# Fitting a nanobody to a LuxR-type helix-turn-helix protein

A protein surface that mixes charged and hydrocarbon side chains poses a problem of compensation: whatever a binder covers loses contact with water, so buried polar groups need new partners and nonpolar groups need a close fit. Here that surface belonged to an HTH luxR-type domain-containing protein, and the binder was a 113-residue nanobody. All structures were modeled, so every binding effect is a prediction, not a measurement.

Target sequence: MNLKDEKILSAWEEKQSITGVHKITGYNWQQIAKVLSTYGIVANDTHEIILNLYDRGKNAKEISKITGYAETTVHAYLPRVRPAYNENISENAKRIKKYRQNK

Starting nanobody: DVQLQASGGGSVQAGGSLRLSCVASQNIGVNQIQGWYRQVPGSQRERVALIKADVKLYAGSVEGRFTISRDNAKNSIYLQMNNLKPEDSAVYYCRASAGRDYWGQGTQVTVSS

Backbone model:
């Protein structure tokens, strides 16, 4: 885990919002969203919608067409690499379920 | 300024059905997030269902029993609630996110054993 990721994750524990993390760390929202997604954190409703479609096997271009979000926005909310637990697409569903339980 | 009016609540026995309606005072774009939430006194408001474009998401406790839908011509969203359980009893609120959050005043759903 690099220093940028550590700073973002620590700020998220305190602020629980992308805006709050931005205010503490100075990183832009795209950098913040990417790190949160990479470490399994669902930050907001937009993130949940995008991850739900991603879990169903949609790629960023398809998600953009379905939702109307810009493709760059969709990419920001997706993890840097698909999680190492290959065959189990339900891990995104578990993250979404955890987010809903804590909402 | 958008006004939302929720209706369709009532009392039913367990296993029954109800259909909630929420009418907006003006068109809410299909790409805006709209949804249904519920609240029991003393608890936090919980999201039940959400719709954006053709994407629908549900709370796990209602999946398979509730269906959210939208009729753009009527500026309305609906919640079809089937196989109701006593734990579904709550005040149900509709929400529309259009520049800011707008909330309906709520409609009571009471499910008795």
């Amino acid at each position: 885990m690099n220093l940028k990721d550590e700073k973002i994750l620590s700020a998220w524990e305190e602020k629980q919002s992308i805006t709050g993390v931005h205010k503490i760390t100075g990183y832009n929202w795209q950098q913040i969203a990417k790190v949160l997604s990479t470490y399994g954190i669902v930050a907001n409703d937009t993130h949940e919608i995008i991850l739900n479609l991603y879990d169903r096997g949609k790629n960023a271009k398809e998600i953009s067409k379905i939702t109307g979000y810009a493709e760059t926005t969709v990419h920001a909310y997706l993890p840097r690499v698909r999680p190492a637990y290959n065959e189990n697409i339900s891990e995104n569903a578990k993250r979404i379920k955890k987010y809903r339980q804590n909402k | 300024d958008v006004q939302l009016q929720a209706s369709g609540g009532g009392s039913v026995q367990a296993g029954g059905s109800l259909r909630l309606s929420c009418v907006a005072s003006q068109n809410i774009g299909v790409n805006q997030i709209q949804g249904w939430y519920r609240q029991v006194p003393g608890s936090q408001r919980e999201r039940v269902a959400l719709i954006k474009a053709d994407v629908k998401l549900y709370a796990g406790s209602v999946e398979g029993r509730f269906t959210i839908s939208r009729d753009n011509a009527k500026n309305s969203i609906y919640l079809q609630m089937n196989n109701l359980k006593p734990e579904d009893s709550a005040v149900y609120y509709c929400r529309a996110s259009a520049g800011r959050d707008y909330w309906g005043q709520g409609t009571q759903v009471t499910v008795s054993s």

Residues are numbered sequentially along each chain, not by an antibody scheme. Each variant was made from the working design, the best one up to that point, and compared with it.

## p.Ile33Leu and p.Leu50Phe

The first variant rearranged the branching of binder Ile33 in CDR1 and put an aromatic ring in place of Leu50 in CDR2. Neither original residue had assignable contacts, because the starting nanobody had no reliable placement on the target.

In silico, affinity declined relative to the starting design, which was kept. The variant could not be placed reliably either, so no contacts explained the decline.

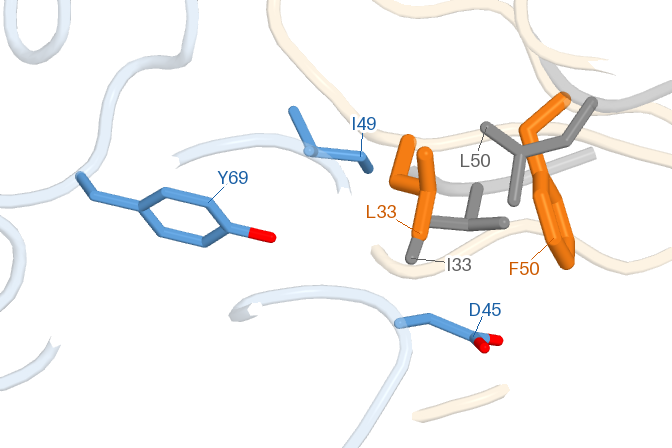
The p.Ile33Leu and p.Leu50Phe replacements near target Asp45, Ile49 and Tyr69, with old side chains in gray, new ones in orange and target residues in blue. Throughout, dashed lines are the polar contacts of just the one model drawn; the description keeps to bonds found in a majority of the models.

## p.Ala53Tyr and p.Tyr58Asp

In CDR2, small Ala53 became a bulky tyrosine and Tyr58 became an acidic aspartate. Their original partners were likewise unknown.

The predicted hold on the target was weaker, and both replacements were dropped. With the binding mode still uncertain, neither could be singled out as the cause.

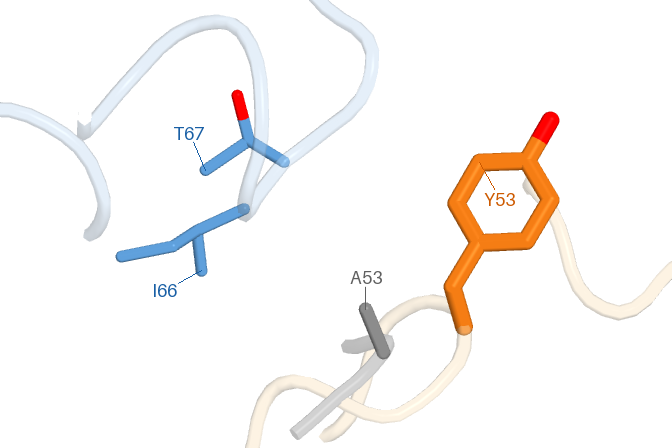
The p.Ala53Tyr replacement beside target Ile66 and Thr67.

## p.Ile33Lys

Binder Ile33, still without defined contacts, was replaced by lysine, a flexible hydrocarbon chain ending in a positive charge.

This variant was predicted to associate far more readily and became the working design. A credible complex emerged, with Lys33 lying against target Ile49. Lysine probably suited the spot because its stem could cover that nonpolar side chain while its amine favored the acidic neighborhood of target Asp45, a combination neither isoleucine nor leucine offers.

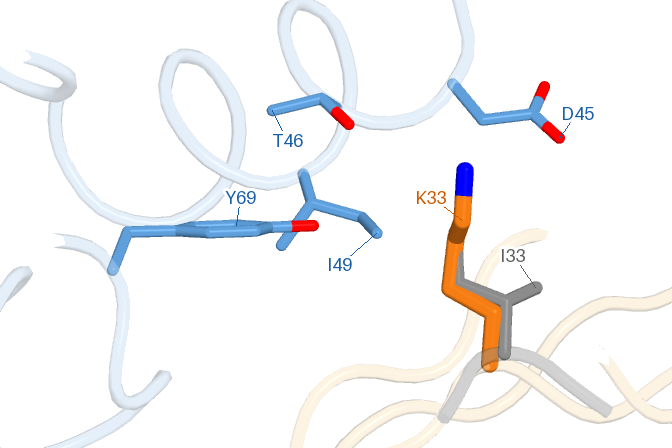
The p.Ile33Lys replacement with target Asp45, Thr46, Ile49 and Tyr69.

## p.Val55Thr

Binder Val55 in CDR2 nestled against target Ile49, Asn52 and Leu53. Threonine kept its shape but exchanged a methyl group for a hydroxyl.

The variant performed far worse in the prediction and was discarded. It had no dependable docking arrangement. Since the size hardly changed, the likely cost was pressing a polar group against a largely hydrocarbon patch.

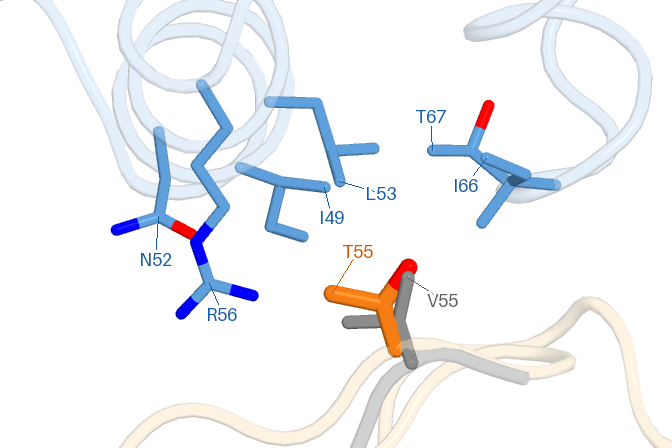
The p.Val55Thr replacement among target Ile49, Asn52 and Leu53.

## p.Asp54Leu

Binder Asp54 in CDR2 only grazed target Arg56 and Ile66. Leucine removed its negative charge and added nonpolar surface.

Computed affinity fell steeply, so aspartate stayed. The model no longer settled on a clear complex. Even with so little contact, the acid may have helped by complementing the positive charge of target Arg56.

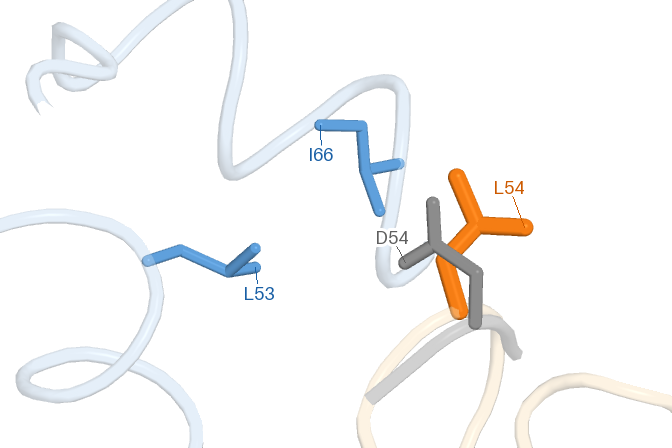
The p.Asp54Leu variant laid onto the earlier design's pose, near target Leu53 and Ile66.

## p.Lys52Ser and p.Asp54Glu

Binder Lys52 in CDR2 rested on target Ile49, Thr67 and Tyr69 and hydrogen-bonded to the Thr67 backbone. It was shortened to serine, while the loosely engaged Asp54 was lengthened to glutamate.

The modeled hold was much stronger, and the pair entered the working design. Ser52 retained only the contact with target Ile49, but Glu54 leaned on target Leu53 and Ile66 and formed a salt bridge with Arg56. Binder Asn31 took over the packing and backbone hydrogen bond at target Thr67, Lys33 reached target Asp45, and binder Leu57 left target Ile49. Glutamate's extra reach plausibly helped, although the two replacements were not tested separately.

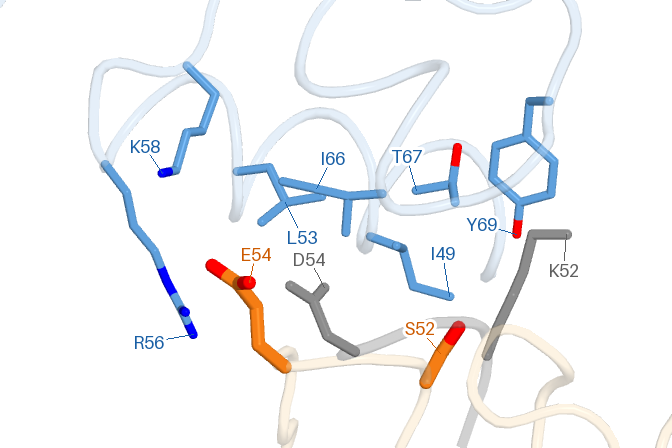
The p.Lys52Ser and p.Asp54Glu replacements with target Ile49, Leu53, Arg56, Ile66, Thr67 and Tyr69.

## p.Asn31Gln

Binder Asn31 in CDR1 touched target Thr67 and hydrogen-bonded to its backbone. Glutamine carried the same amide one methylene farther out.

The variant was expected to associate more readily and became the working design. Gln31 still lay against target Thr67 but now hydrogen-bonded to the backbone of Lys65 and Ile66, while binder Ala53 gained contact with target Ile66. These target residues close a helix, where backbone carbonyls often lack partners, and the longer side chain probably reached them more comfortably.

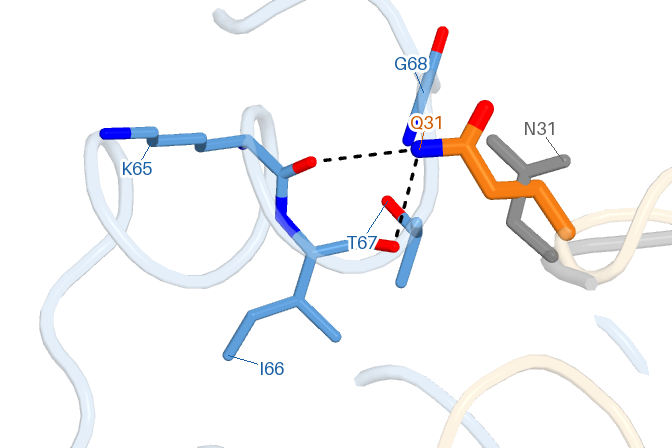
The p.Asn31Gln replacement beside target Lys65, Ile66, Thr67 and Gly68.

## p.Leu50Glu and p.Ser52His

Binder Leu50, which covered target Asp45 and Ile49, became glutamate. Ser52, by then only brushing target Ile49 and Tyr69, became histidine.

Predicted performance was far worse, and neither replacement was kept. The binder's position became uncertain. A carboxylate placed beside target Asp45 and over nonpolar Ile49 was a plausible cause, though the histidine may also have contributed.

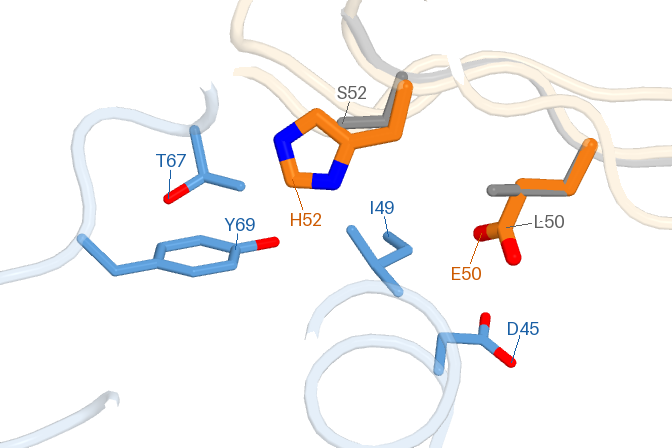
The p.Leu50Glu and p.Ser52His variant laid onto the earlier design's pose, with target Asp45, Ile49, Thr67 and Tyr69.

## p.Val55Ala and p.Arg95Met

Binder Val55 was trimmed to alanine at its contact with target Ile49, Asn52 and Leu53. In CDR3, Arg95, which formed a salt bridge with target Asp45, became uncharged methionine.

In silico, affinity dropped sharply, leaving the working design unchanged. No trustworthy complex remained. Reduced nonpolar packing and loss of the charge pair could each have mattered, and this variant could not distinguish them.

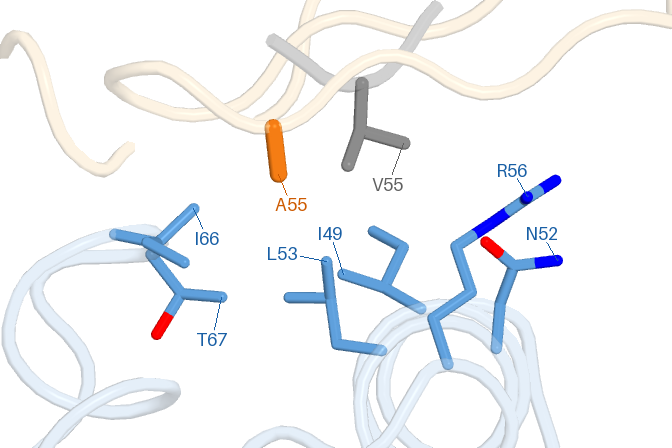
The p.Val55Ala replacement near target Ile49, Asn52 and Leu53.

## p.Leu50Phe

Phenylalanine was now tried alone in place of binder Leu50, which sat against target Asp45 and Ile49.

The predicted hold was much weaker, so leucine was retained. Phe50 touched the same target residues, but binder Lys33 lost a contact it had been making with target Thr46. The broad, rigid ring may have disturbed its neighbor, showing that keeping the same partners need not mean keeping the same fit.

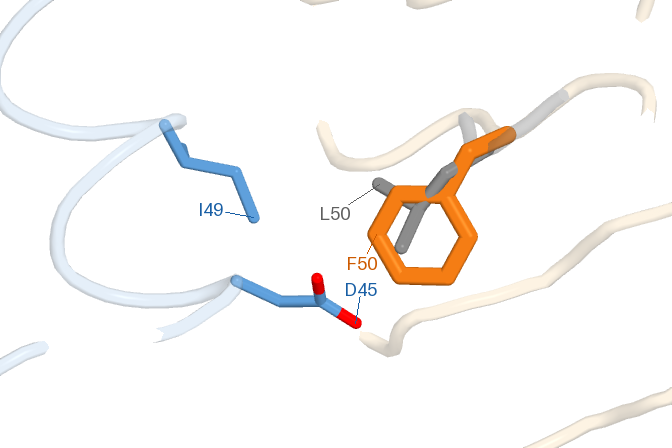
The p.Leu50Phe replacement against target Asp45 and Ile49.

## p.Leu50Val

The same leucine, spanning target Asp45 and Ile49, was next shortened to valine.

This variant was modeled as associating far less readily and was set aside. Val50 scarcely reached target Asp45 and no longer met Ile49. Binder Lys33 also lost its packing on target Asp45 and Thr46, and the salt bridge from binder Arg95 to Asp45 disappeared. With both a larger and a smaller residue disfavored, leucine seemed to provide the spacing that the surrounding contacts needed.

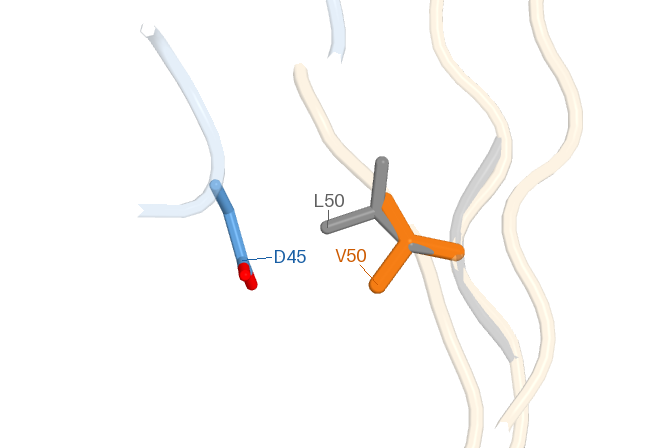
The p.Leu50Val replacement near target Asp45, with the old binder laid onto the new pose.

## p.Leu50Ile and p.Val55Pro

Binder Leu50, on target Asp45 and Ile49, became its isomer isoleucine. Val55, on target Ile49, Asn52 and Leu53, became proline.

The variant was predicted to perform far worse and was not carried forward. Its orientation on the target was unresolved. Isoleucine branches close to the backbone, as valine does, and proline restricts loop geometry, so either might have spoiled the fit around target Ile49.

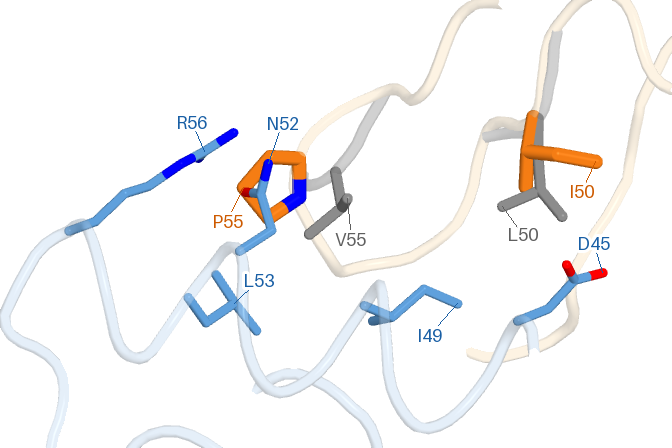
The p.Leu50Ile and p.Val55Pro variant laid onto the earlier design's pose, with target Asp45, Ile49, Asn52 and Leu53.

## p.Ser52Met

Binder Ser52, in marginal contact with target Ile49 and Tyr69, was replaced by long, flexible methionine.

Computed affinity was on par with the working design, which kept its serine. Met52 packed against target Ile49, Thr67 and Tyr69, yet this brought no clear benefit. The contacts did not explain why, though the cost of ordering a flexible chain may have offset the added packing.

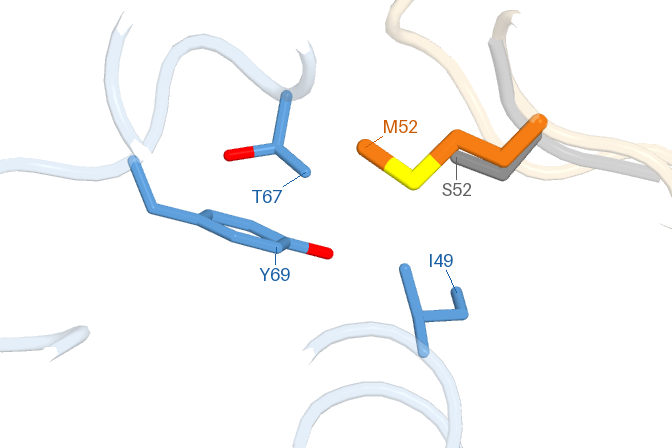
The p.Ser52Met replacement among target Ile49, Thr67 and Tyr69.

## p.Ala53Leu

The methyl group of binder Ala53 touched target Ile66. Leucine put a larger hydrocarbon group there.

The modeled hold weakened greatly, and alanine stayed. The new leucine still met target Ile66, but binder Gln31 lost its hydrogen bonds to the Lys65 and Ile66 backbone, and binder Glu54 lost its packing on Ile66. The added bulk probably pushed these neighbors away from the helix end.

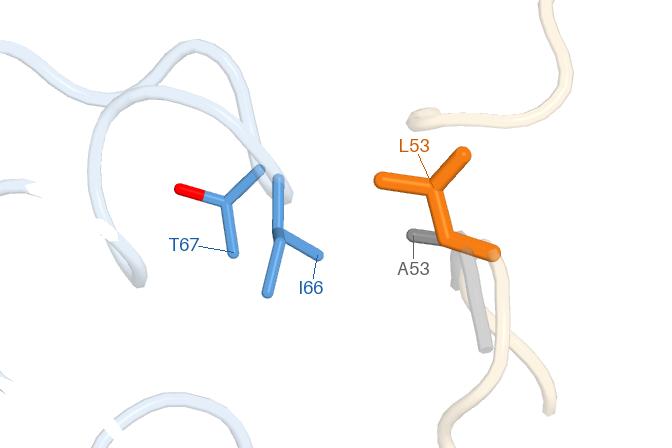
The p.Ala53Leu replacement beside target Ile66 and Thr67.

## p.Ser52Val and p.Glu54Arg

Binder Ser52, at the fringe of target Ile49 and Tyr69, became valine. Glu54, lying against target Leu53 and Ile66, became arginine, reversing its charge.

Association was predicted to be far poorer, and both replacements were rejected. No convincing binding mode survived. Repulsion from target Arg56 and Lys58 would agree with the earlier result of removing this acid, but an effect of the valine could not be excluded.

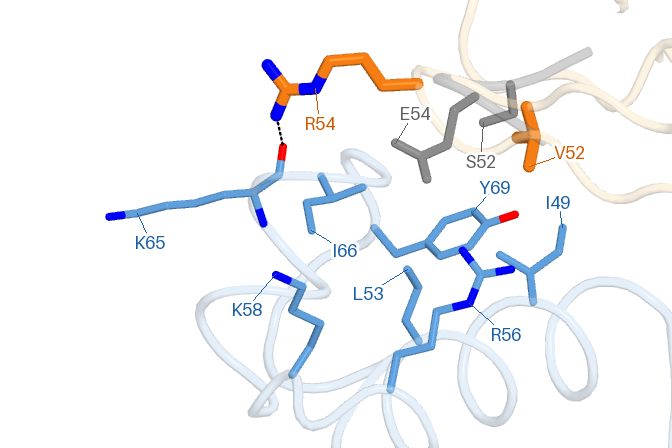
The p.Ser52Val and p.Glu54Arg replacements with target Ile49, Leu53, Arg56, Lys58, Ile66 and Tyr69.

## p.Leu57Trp

Binder Leu57 in CDR2 lay along target Glu48 and Asn52. Tryptophan introduced a much larger, rigid ring system.

The variant performed far worse in the model, so leucine remained. The complex could not be positioned with confidence, perhaps because the indole was too bulky to lie against this face of the helix.

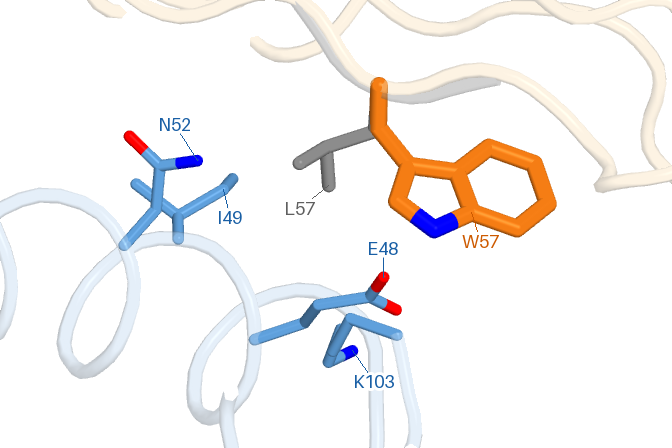
The p.Leu57Trp variant laid onto the earlier design's pose, near target Glu48, Ile49 and Asn52.

## The resulting design

The best design overall combined p.Asn31Gln, p.Ile33Lys, p.Lys52Ser and p.Asp54Glu. It was predicted to bind far better than the starting nanobody, through a confidently modeled interface.

Final nanobody: DVQLQASGGGSVQAGGSLRLSCVASQNIGVQQKQGWYRQVPGSQRERVALISAEVKLYAGSVEGRFTISRDNAKNSIYLQMNNLKPEDSAVYYCRASAGRDYWGQGTQVTVSS

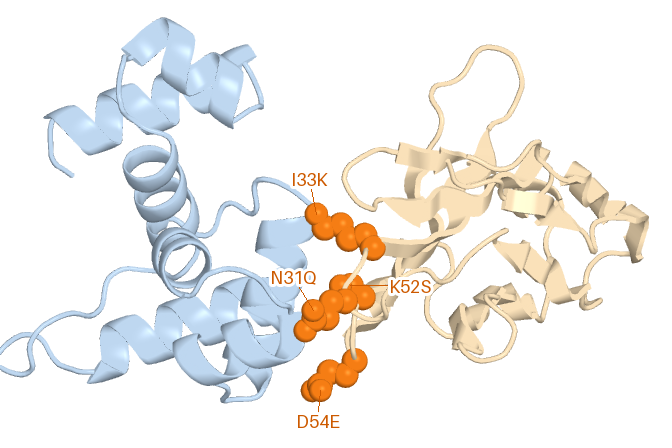
The whole final complex, with the target in pale blue, the binder in pale orange and side chains that differ from the start as orange spheres.

## What this target wants from a binder

The predictions favored positive charge around the target's acidic residues. Binder Lys33 packed on target Asp45, Thr46 and Ile49 and hydrogen-bonded to Thr46. Arg95 paired with target Asp45, and framework Arg47, which was never varied, paired with both Asp45 and Glu48.

Along the same target helix, they favored closely fitted aliphatic side chains: binder Leu50 over Asp45 and Ile49, Val55 against Ile49, Asn52 and Leu53, and Leu57 along Glu48 and Asn52.

Near target Lys65 to Thr67, they favored an amide with glutamine's reach at binder position 31 and a small residue at 53. Position 54 did best with an acid, although in the final model Glu54 packed on target Leu53 and Ile66 without its earlier salt bridge to Arg56. Binder position 52 accepted serine or methionine about equally.

On the binder, the predictions argued against extra bulk at positions 50, 53 and 57, a shorter side chain at 50, a hydroxyl at 55 and loss of the acid at 54.